Scientist: The target is a DUF4325 domain-containing protein from Bacillales: MKNNFELEIDNTVTKLAGNPLGKKIYQSQVLKEIDYEKEIMIVFPDRIDTIASSFIQGFFEDMVSKIGVNGIVSQVTIKSSIPDIKDLIVKNLI

The starting nanobody, numbered sequentially, is: EVQLLESGGGEVQPGGSLRLSCAASGFTGVFNAMSWYRQAPGKQREWVSTIKINGNTRYAESVKGRFTISRDNAKNTLYLQMSSLRAEDTAVYYCAALRIDRENGKVYNYWGQGTLVTVKP

Co-folded model of the target and the binder:
């Protein structure tokens, strides 16, 4: 089955920032269920219009330690209303 | 037509050392990041180490202190010096590279064909 993580974020939040927030969301919603042997999908709510580098670094830290940035490019699909979101994320991890 | 070609694999006894190389062709610039990955029989491919364009290095916990990543930009070649090798290091080792296009910001990802390292019991 798909590794599909539709992130649950407070309905009043439109901007994601902070390394601790990124880590918390990953740890609470992704870490225990993620299967690195399969394609991974991460879905941000459409209302999120800004994702800061600090959030990206916190959220993806464990993923980088497991599959590296090349693995993220190869195995991870990111759904978001932000244009070119995957390229943005990757730039902030390297 | 970027190509990555690994070499230097072979058989080694536990505690031994081996140096892997990855020659890049078809690209004359400097990659934003270059990495080593490995895949043991029946296991998923795992990240080993990365060196970034700014020279910063990172290592998987399982190889810290035993493996050293480096690169020679003039030769467009990536290296992995492996020491204190263990049976669990037996795997096909893959080179990978990332490039960010300066004009459009797109990320390009490249993989090599792999070289086999066998640590005999």
């Amino acid at each position: 089955m798909k590794n599909n993580f539709e992130l649950e974020i407070d309905n009043t939040v439109t901007k994601l920032a902070g390394n601790p927030l990124g880590k918390k969301i990953y740890q609470s919603q992704v870490l225990k269920e993620i299967d690195y042997e399969k394609e991974i999908m991460i879905v941000f709510p459409d209302r999120i219009d800004t994702i800061a580098s600090s959030f990206i670094q916190g959220f993806f830290e464990d993923m980088v330690s497991k599959i590296g940035v090349n693995g993220i490019v190869s195995q991870v699909t990111i759904k978001s209303s932000i244009p070119d979101i995957k390229d943005l994320i990757v730039k902030n991890l390297i | 037509e970027v190509q990555l070609l690994e070499s230097g694999g072979g058989e080694v006894q536990p505690g031994g050392s081996l140096r892997l190389s990855c020659a890049a062709s078809g690209f004359t610039g400097v990659f934003n990041a270059m990495s080593w990955y490995r895949q043991a029989p029946g296991k998923q491919r795992e990240w080993v180490s990365t060196i970034k364009i700014n020279g910063n290095t990172r290592y998987a916990e399982s190889v810290k202190g035993r493996f050293t990543i480096s690169r020679d930009n003039a030769k467009n070649t990536l290296y992995l010096q492996m020491s204190s090798l263990r049976a669990e290091d037996t795997a096909v080792y893959y080179c990978a590279a990332l490039r960010i296009d300066r004009e459009n910001g797109k990320v390009y990802n490249y993989w090599g064909q792999g070289t086999l390292v066998t640590v005999k019991p």

Colleague: All structures and outcomes here are computed predictions, and real binding may differ.

Scientist: What does G105S in the binder's CDR3 do?

Colleague: By the model, it makes binding far more likely, so this candidate becomes the parent for further swaps. Glycine's backbone hydrogen-bonds to target K91, whereas serine only grazes target D87, and binder Y37 loses a bond to target I67. These contacts don't explain the gain.

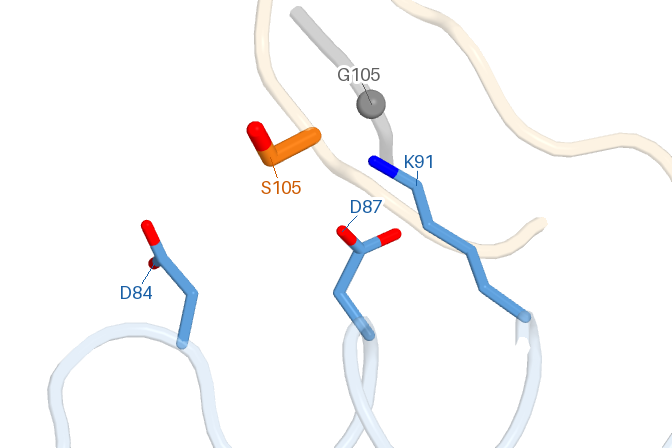
G105S, with the old residue gray, the new one orange, and target D84, D87 and K91 blue. In every panel, a dashed line is a polar contact in that particular model; the text follows the consensus of the predictions, so the two can differ.

Scientist: And N109D, further along CDR3?

Colleague: Predicted binding becomes far less likely. Asparagine hydrogen-bonds to target N70 and S74, while aspartate only rests against target V73. Binder Y37 and W111 lose hydrogen bonds too. Aspartate's side chain cannot donate one, which may unravel this network.

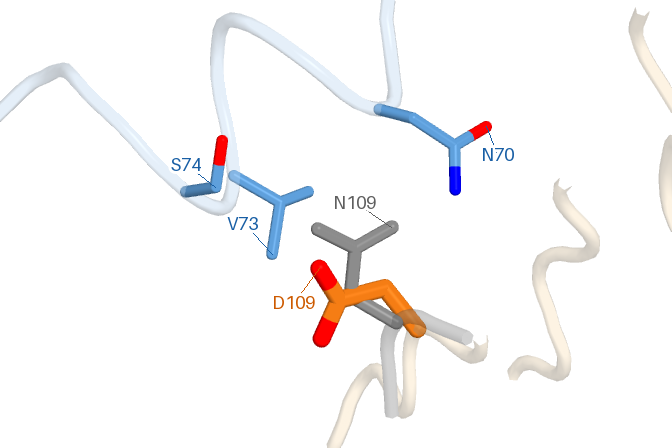
N109D beside target N70, V73 and S74.

Scientist: What about L98Q in the same loop?

Colleague: That candidate is far less likely to bind, by the model. Leucine sits against target V69, and with glutamine no reliable pose emerges. A polar amide probably suits this greasy spot poorly.

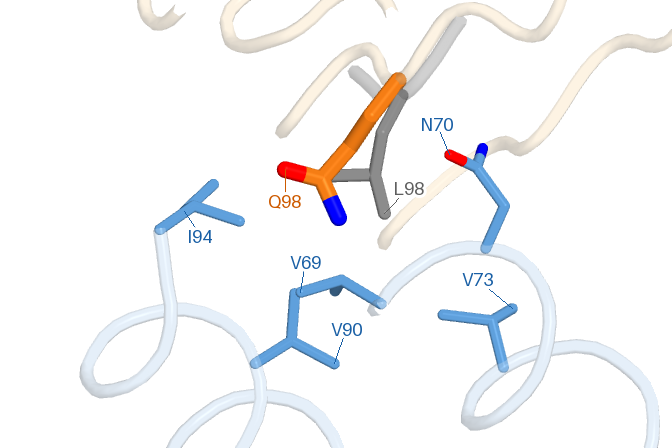
L98Q laid onto the parent's pose, near target V69, N70, V73, V90 and I94.

Scientist: How does K52Y+S105G fare?

Colleague: The model rates it more likely to bind, and it becomes the parent. In CDR2, lysine touches target I94, while tyrosine's broad ring covers both I94 and V69. The restored glycine regains its backbone bond to target K91. Only Y52 now differs from the start, so the gain over that design belongs to tyrosine, plausibly through fuller hydrophobic packing.

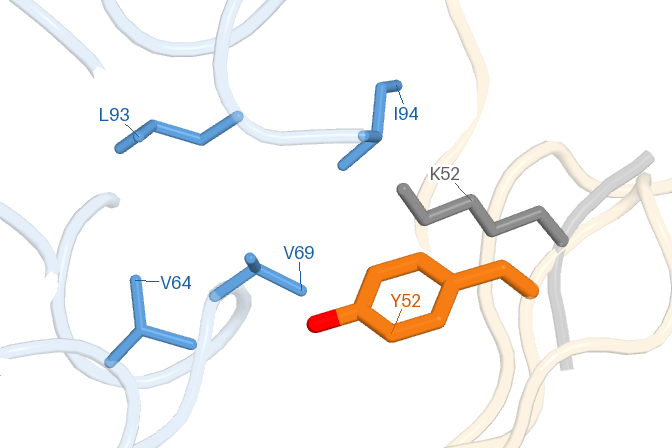
K52Y among target V64, V69, L93 and I94.

Scientist: What happens with N109K?

Colleague: Binding is less likely in the prediction. Lysine keeps asparagine's contact with target V73 but drops its hydrogen bonds to target N70, and binder S35 loses its bond there too. A charged amine seems a poor substitute for the amide.

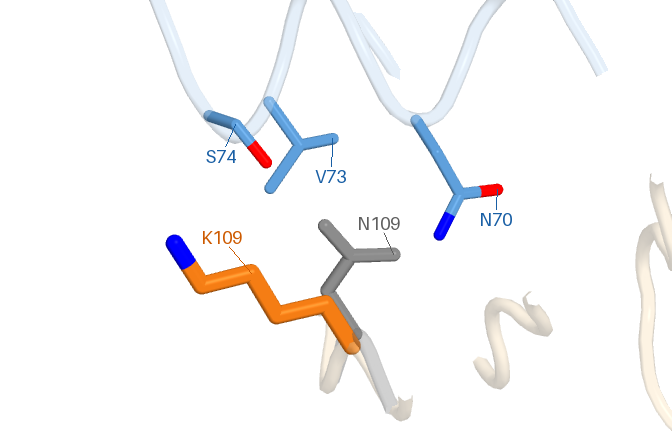
N109K with target N70, V73 and S74.

Scientist: And L98D+K106R, both in CDR3?

Colleague: The model finds this candidate far less likely to bind. In the parent, L98 nestles against target V69, V90 and I94, and K106 forms a salt bridge with target D84. The variant cannot be placed with confidence. Burying aspartate looks costlier than exchanging positive residues, but the swaps aren't separated.

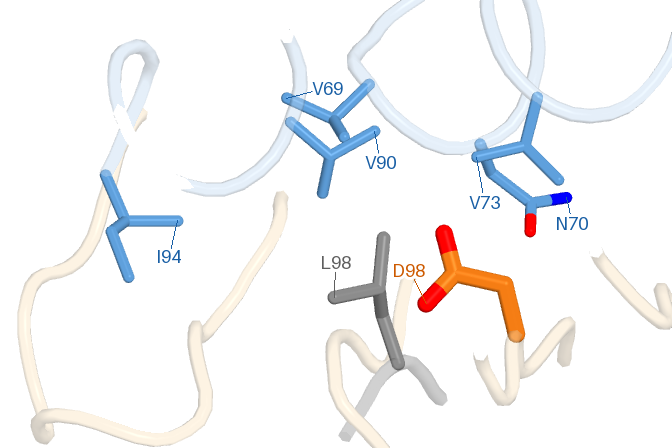
L98D amid target V69, N70, V73, V90 and I94.

Scientist: What does Y52V+R58H do in CDR2?

Colleague: It sharply lowers the predicted chance of binding. Tyrosine's packing against target V69 and I94 disappears, as do arginine's salt bridge to target E61 and contact with target V64. Neither replacement holds a stable contact, perhaps because both are too short.

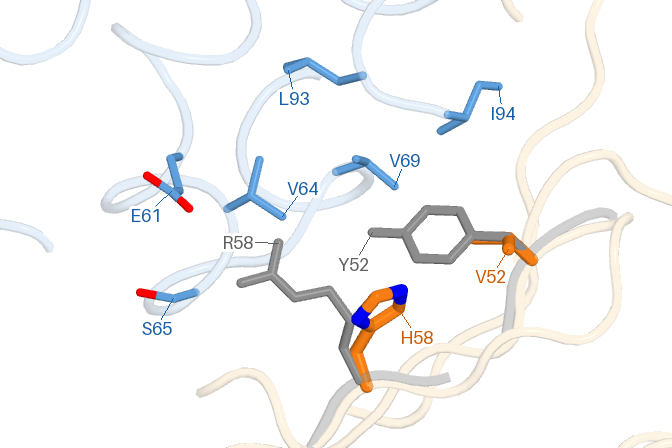
Y52V+R58H facing target E61, V64, S65, V69, L93 and I94.

Scientist: How about N109Q?

Colleague: This candidate is more likely to bind, by the model, and takes over as parent. Like asparagine, glutamine hydrogen-bonds to target N70 and touches target V73. It gives up the bond to N70's backbone, while binder Y37 gains one. Keeping a neutral amide probably matters, though the contacts don't clearly show why the longer one is preferred.

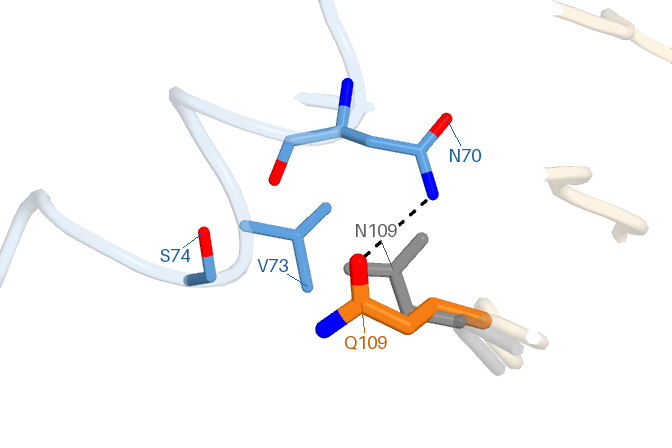
N109Q next to target N70, V73 and S74.

Scientist: And L98M?

Colleague: The computed likelihood of binding falls. Methionine keeps leucine's contacts with target V69, N70, V73 and I94, and adds target V90. Touching more need not mean fitting better, and the flexible chain may fill this space less snugly than branched leucine.

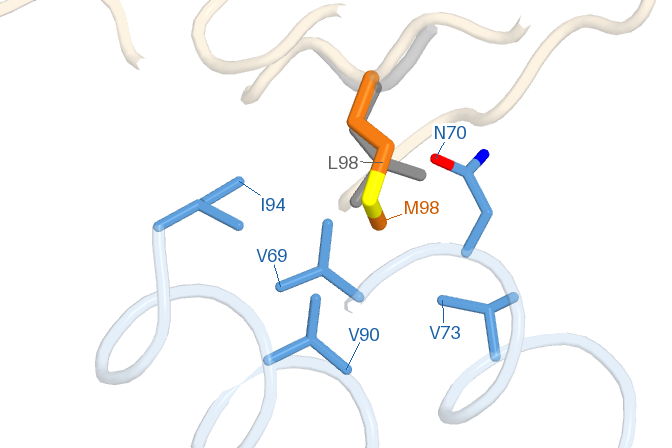
L98M among target V69, N70, V73, V90 and I94.

Scientist: What comes of Y52K+R102K?

Colleague: The candidate is less likely to bind, the model says. Lysine at 52 still touches target I94 and bonds to target L93's backbone, but lacks tyrosine's contact with target V69. Neither residue at CDR3 position 102 makes lasting contact, so the missing ring is the likelier cause.

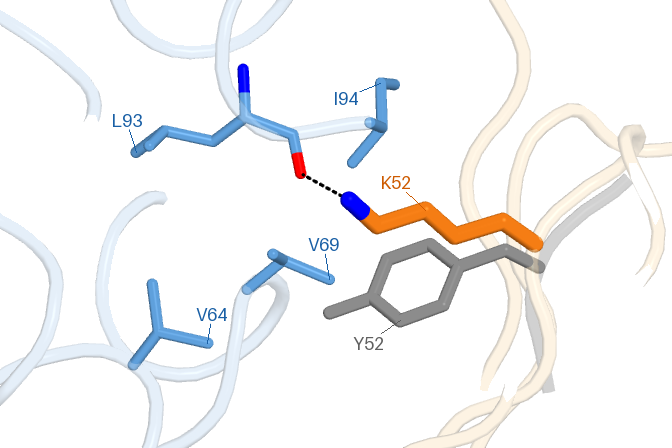
Y52K near target V64, V69, L93 and I94.

Scientist: And Y52N+V107A?

Colleague: Modelled binding becomes much less likely. Asparagine reaches target I94 but not V69. In CDR3, valine lies against target V90 and bonds through its backbone to target D87, whereas alanine only brushes them. Both swaps remove nonpolar surface, and either could contribute.

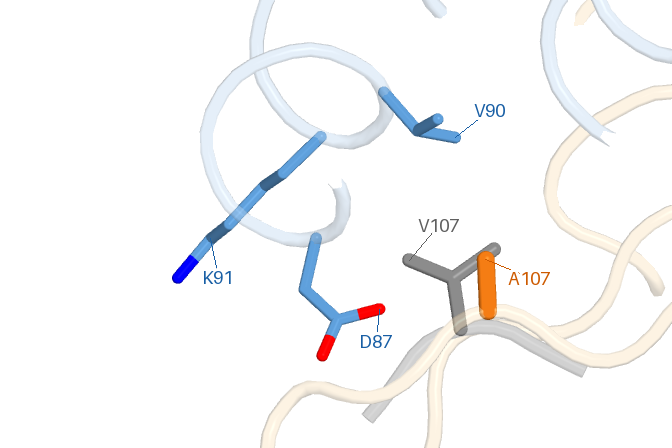
V107A beside target D87, V90 and K91.

Scientist: What about A96Y, at the base of CDR3?

Colleague: By the model, it is far less likely to bind. Alanine fits against target N70, and the tyrosine variant finds no convincing pose. There is probably no room for a ring.

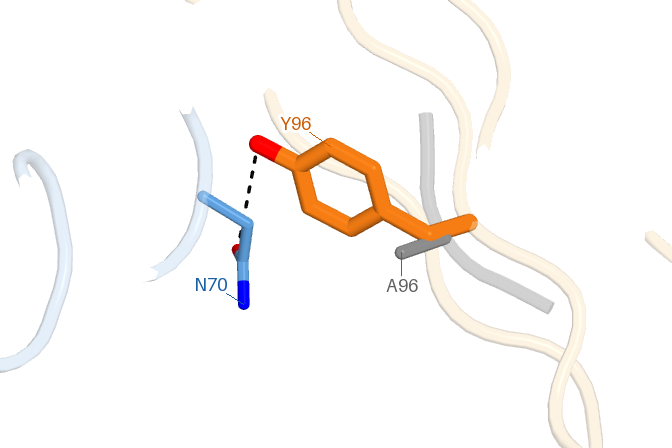
A96Y with target N70.

Scientist: How does L98H do?

Colleague: Its predicted chance of binding drops steeply. Leucine lies among target V69, N70, V73 and I94, while histidine leaves the binder's placement uncertain. A flat, polar ring seems mismatched to this largely aliphatic patch.

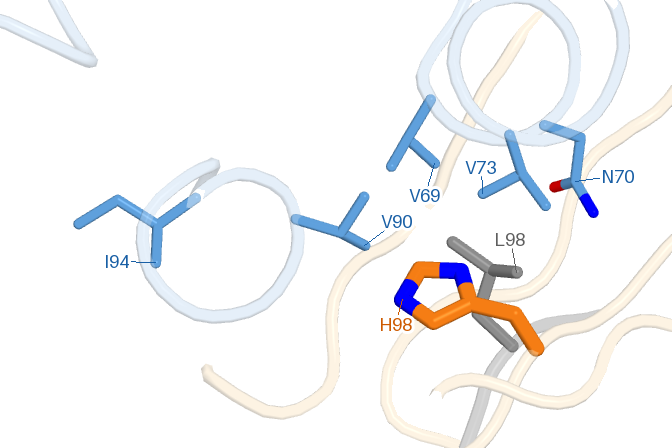
L98H amid target V69, N70, V73, V90 and I94.

Scientist: And S35T+I100D?

Colleague: The model considers binding less likely. At CDR1 position 35, serine and threonine both just skim target V69 and N70. In CDR3, isoleucine leans on target K91 and I94, but aspartate keeps only K91, with no salt bridge despite the opposite charges. Lost hydrophobic contact is a plausible cause, though neither swap is isolated.

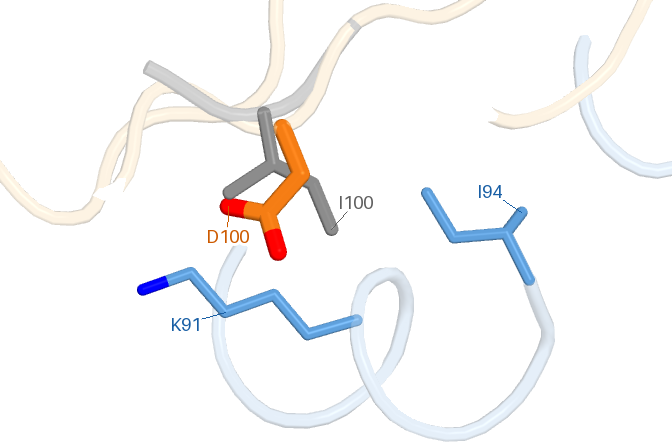
I100D near target K91 and I94.

Scientist: What does L98F give?

Colleague: A candidate far less likely to bind, in the model's view. Leucine's seat against target V69, V73 and I94 gives way to an unresolved pose. Phenylalanine is hydrophobic too, so size and shape appear to matter as well.

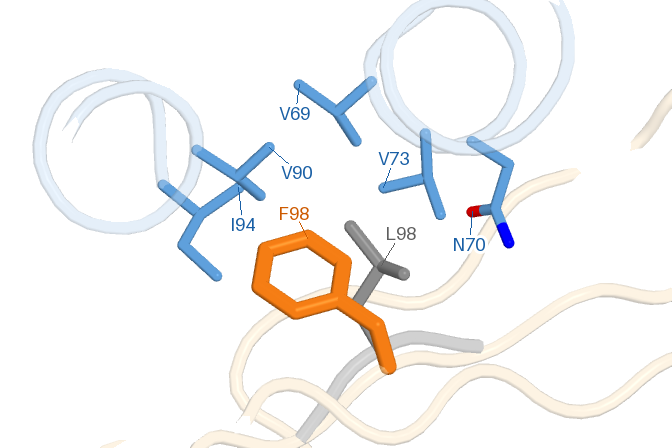
L98F overlaid on the parent's pose, with target V69, N70, V73, V90 and I94.

Scientist: And L98D+G105R?

Colleague: Binding is predicted to be far less likely. The parent has leucine in the hydrophobic patch and glycine's backbone bonded to target K91, while the variant has no dependable pose. Both candidates carrying L98D behave this way, which points toward the aspartate without clearing arginine.

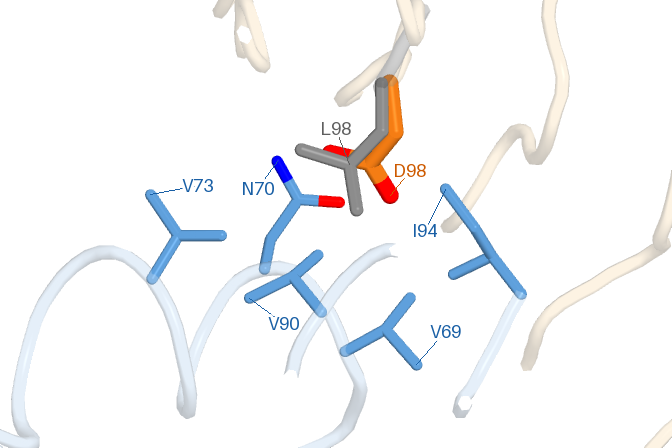
L98D placed on the parent's pose, beside target V69, N70, V73, V90 and I94.

Scientist: What about G105L+V107A?

Colleague: It is less likely to bind, by the model. Leucine loses glycine's backbone bond to target K91, although alanine keeps valine's contacts with target D87 and V90. Binder L98 and I100 also shed some packing, suggesting that the pair unsettles the loop.

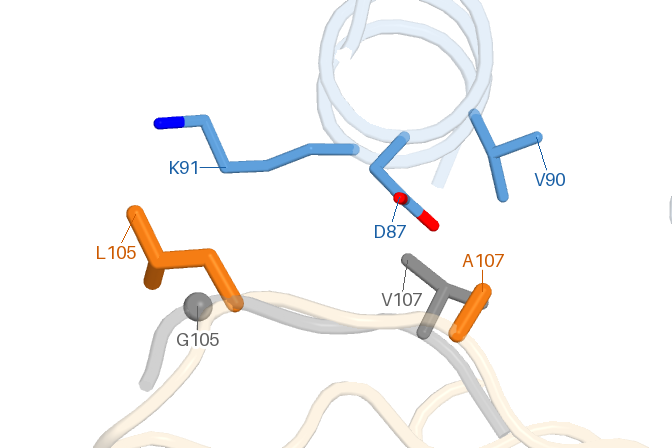
G105L+V107A alongside target D87, V90 and K91.

Scientist: And Q109L?

Colleague: The modelled likelihood of binding falls a long way. Leucine touches target N70 and V73, but cannot replace glutamine's hydrogen bond to N70. Binder A96, A97 and L98 also lose hold of N70, so the amide may help seat the base of CDR3.

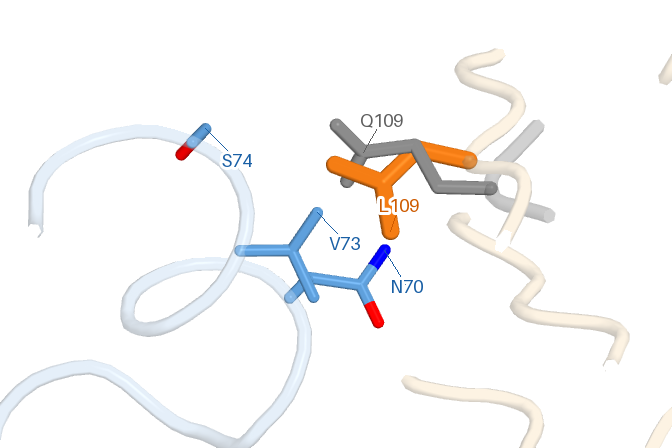
Q109L facing target N70, V73 and S74.

Scientist: Which candidate comes out best overall?

Colleague: The one carrying K52Y+N109Q, which the model rates far more likely to bind than the start: EVQLLESGGGEVQPGGSLRLSCAASGFTGVFNAMSWYRQAPGKQREWVSTIYINGNTRYAESVKGRFTISRDNAKNTLYLQMSSLRAEDTAVYYCAALRIDRENGKVYQYWGQGTLVTVKP

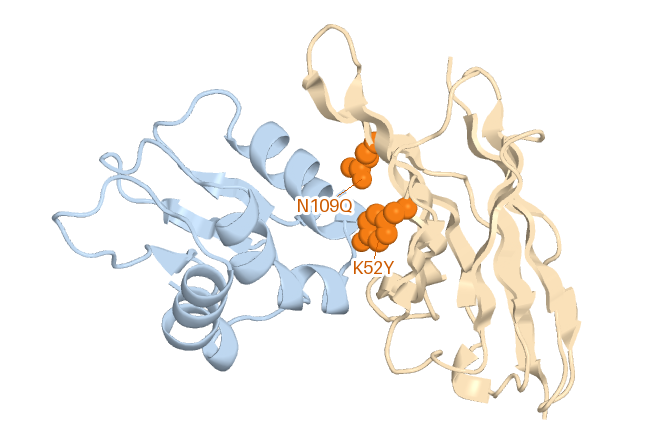
The whole complex, with the target pale blue, the binder pale orange, and the K52Y and N109Q side chains as orange spheres.

Scientist: So what does this target want from a binder?

Colleague: The predictions favor hydrogen bonds around target N70, with close hydrophobic packing beside it. Binder Y37, Q109 and the backbone of A97 supply those bonds. Position 109 does best with a neutral amide, glutamine ahead of asparagine, and position 96 with small alanine rather than tyrosine.

For the patch formed by target V69, V73, V90 and I94, they favor binder leucine at 98 and tyrosine at 52. Keeping binder I100 and V107 nonpolar also looks useful, though that evidence comes from paired swaps. Framework W47 covers target S65 through G68, and binder K106 pairs with target D84 and D87, but neither is varied alone. Position 105 accepts glycine or serine.

By the model, the things to avoid are a charged or purely hydrophobic side chain at 109, bulk at 96, losing the ring at 52, and polar, aromatic or even methionine replacements at 98.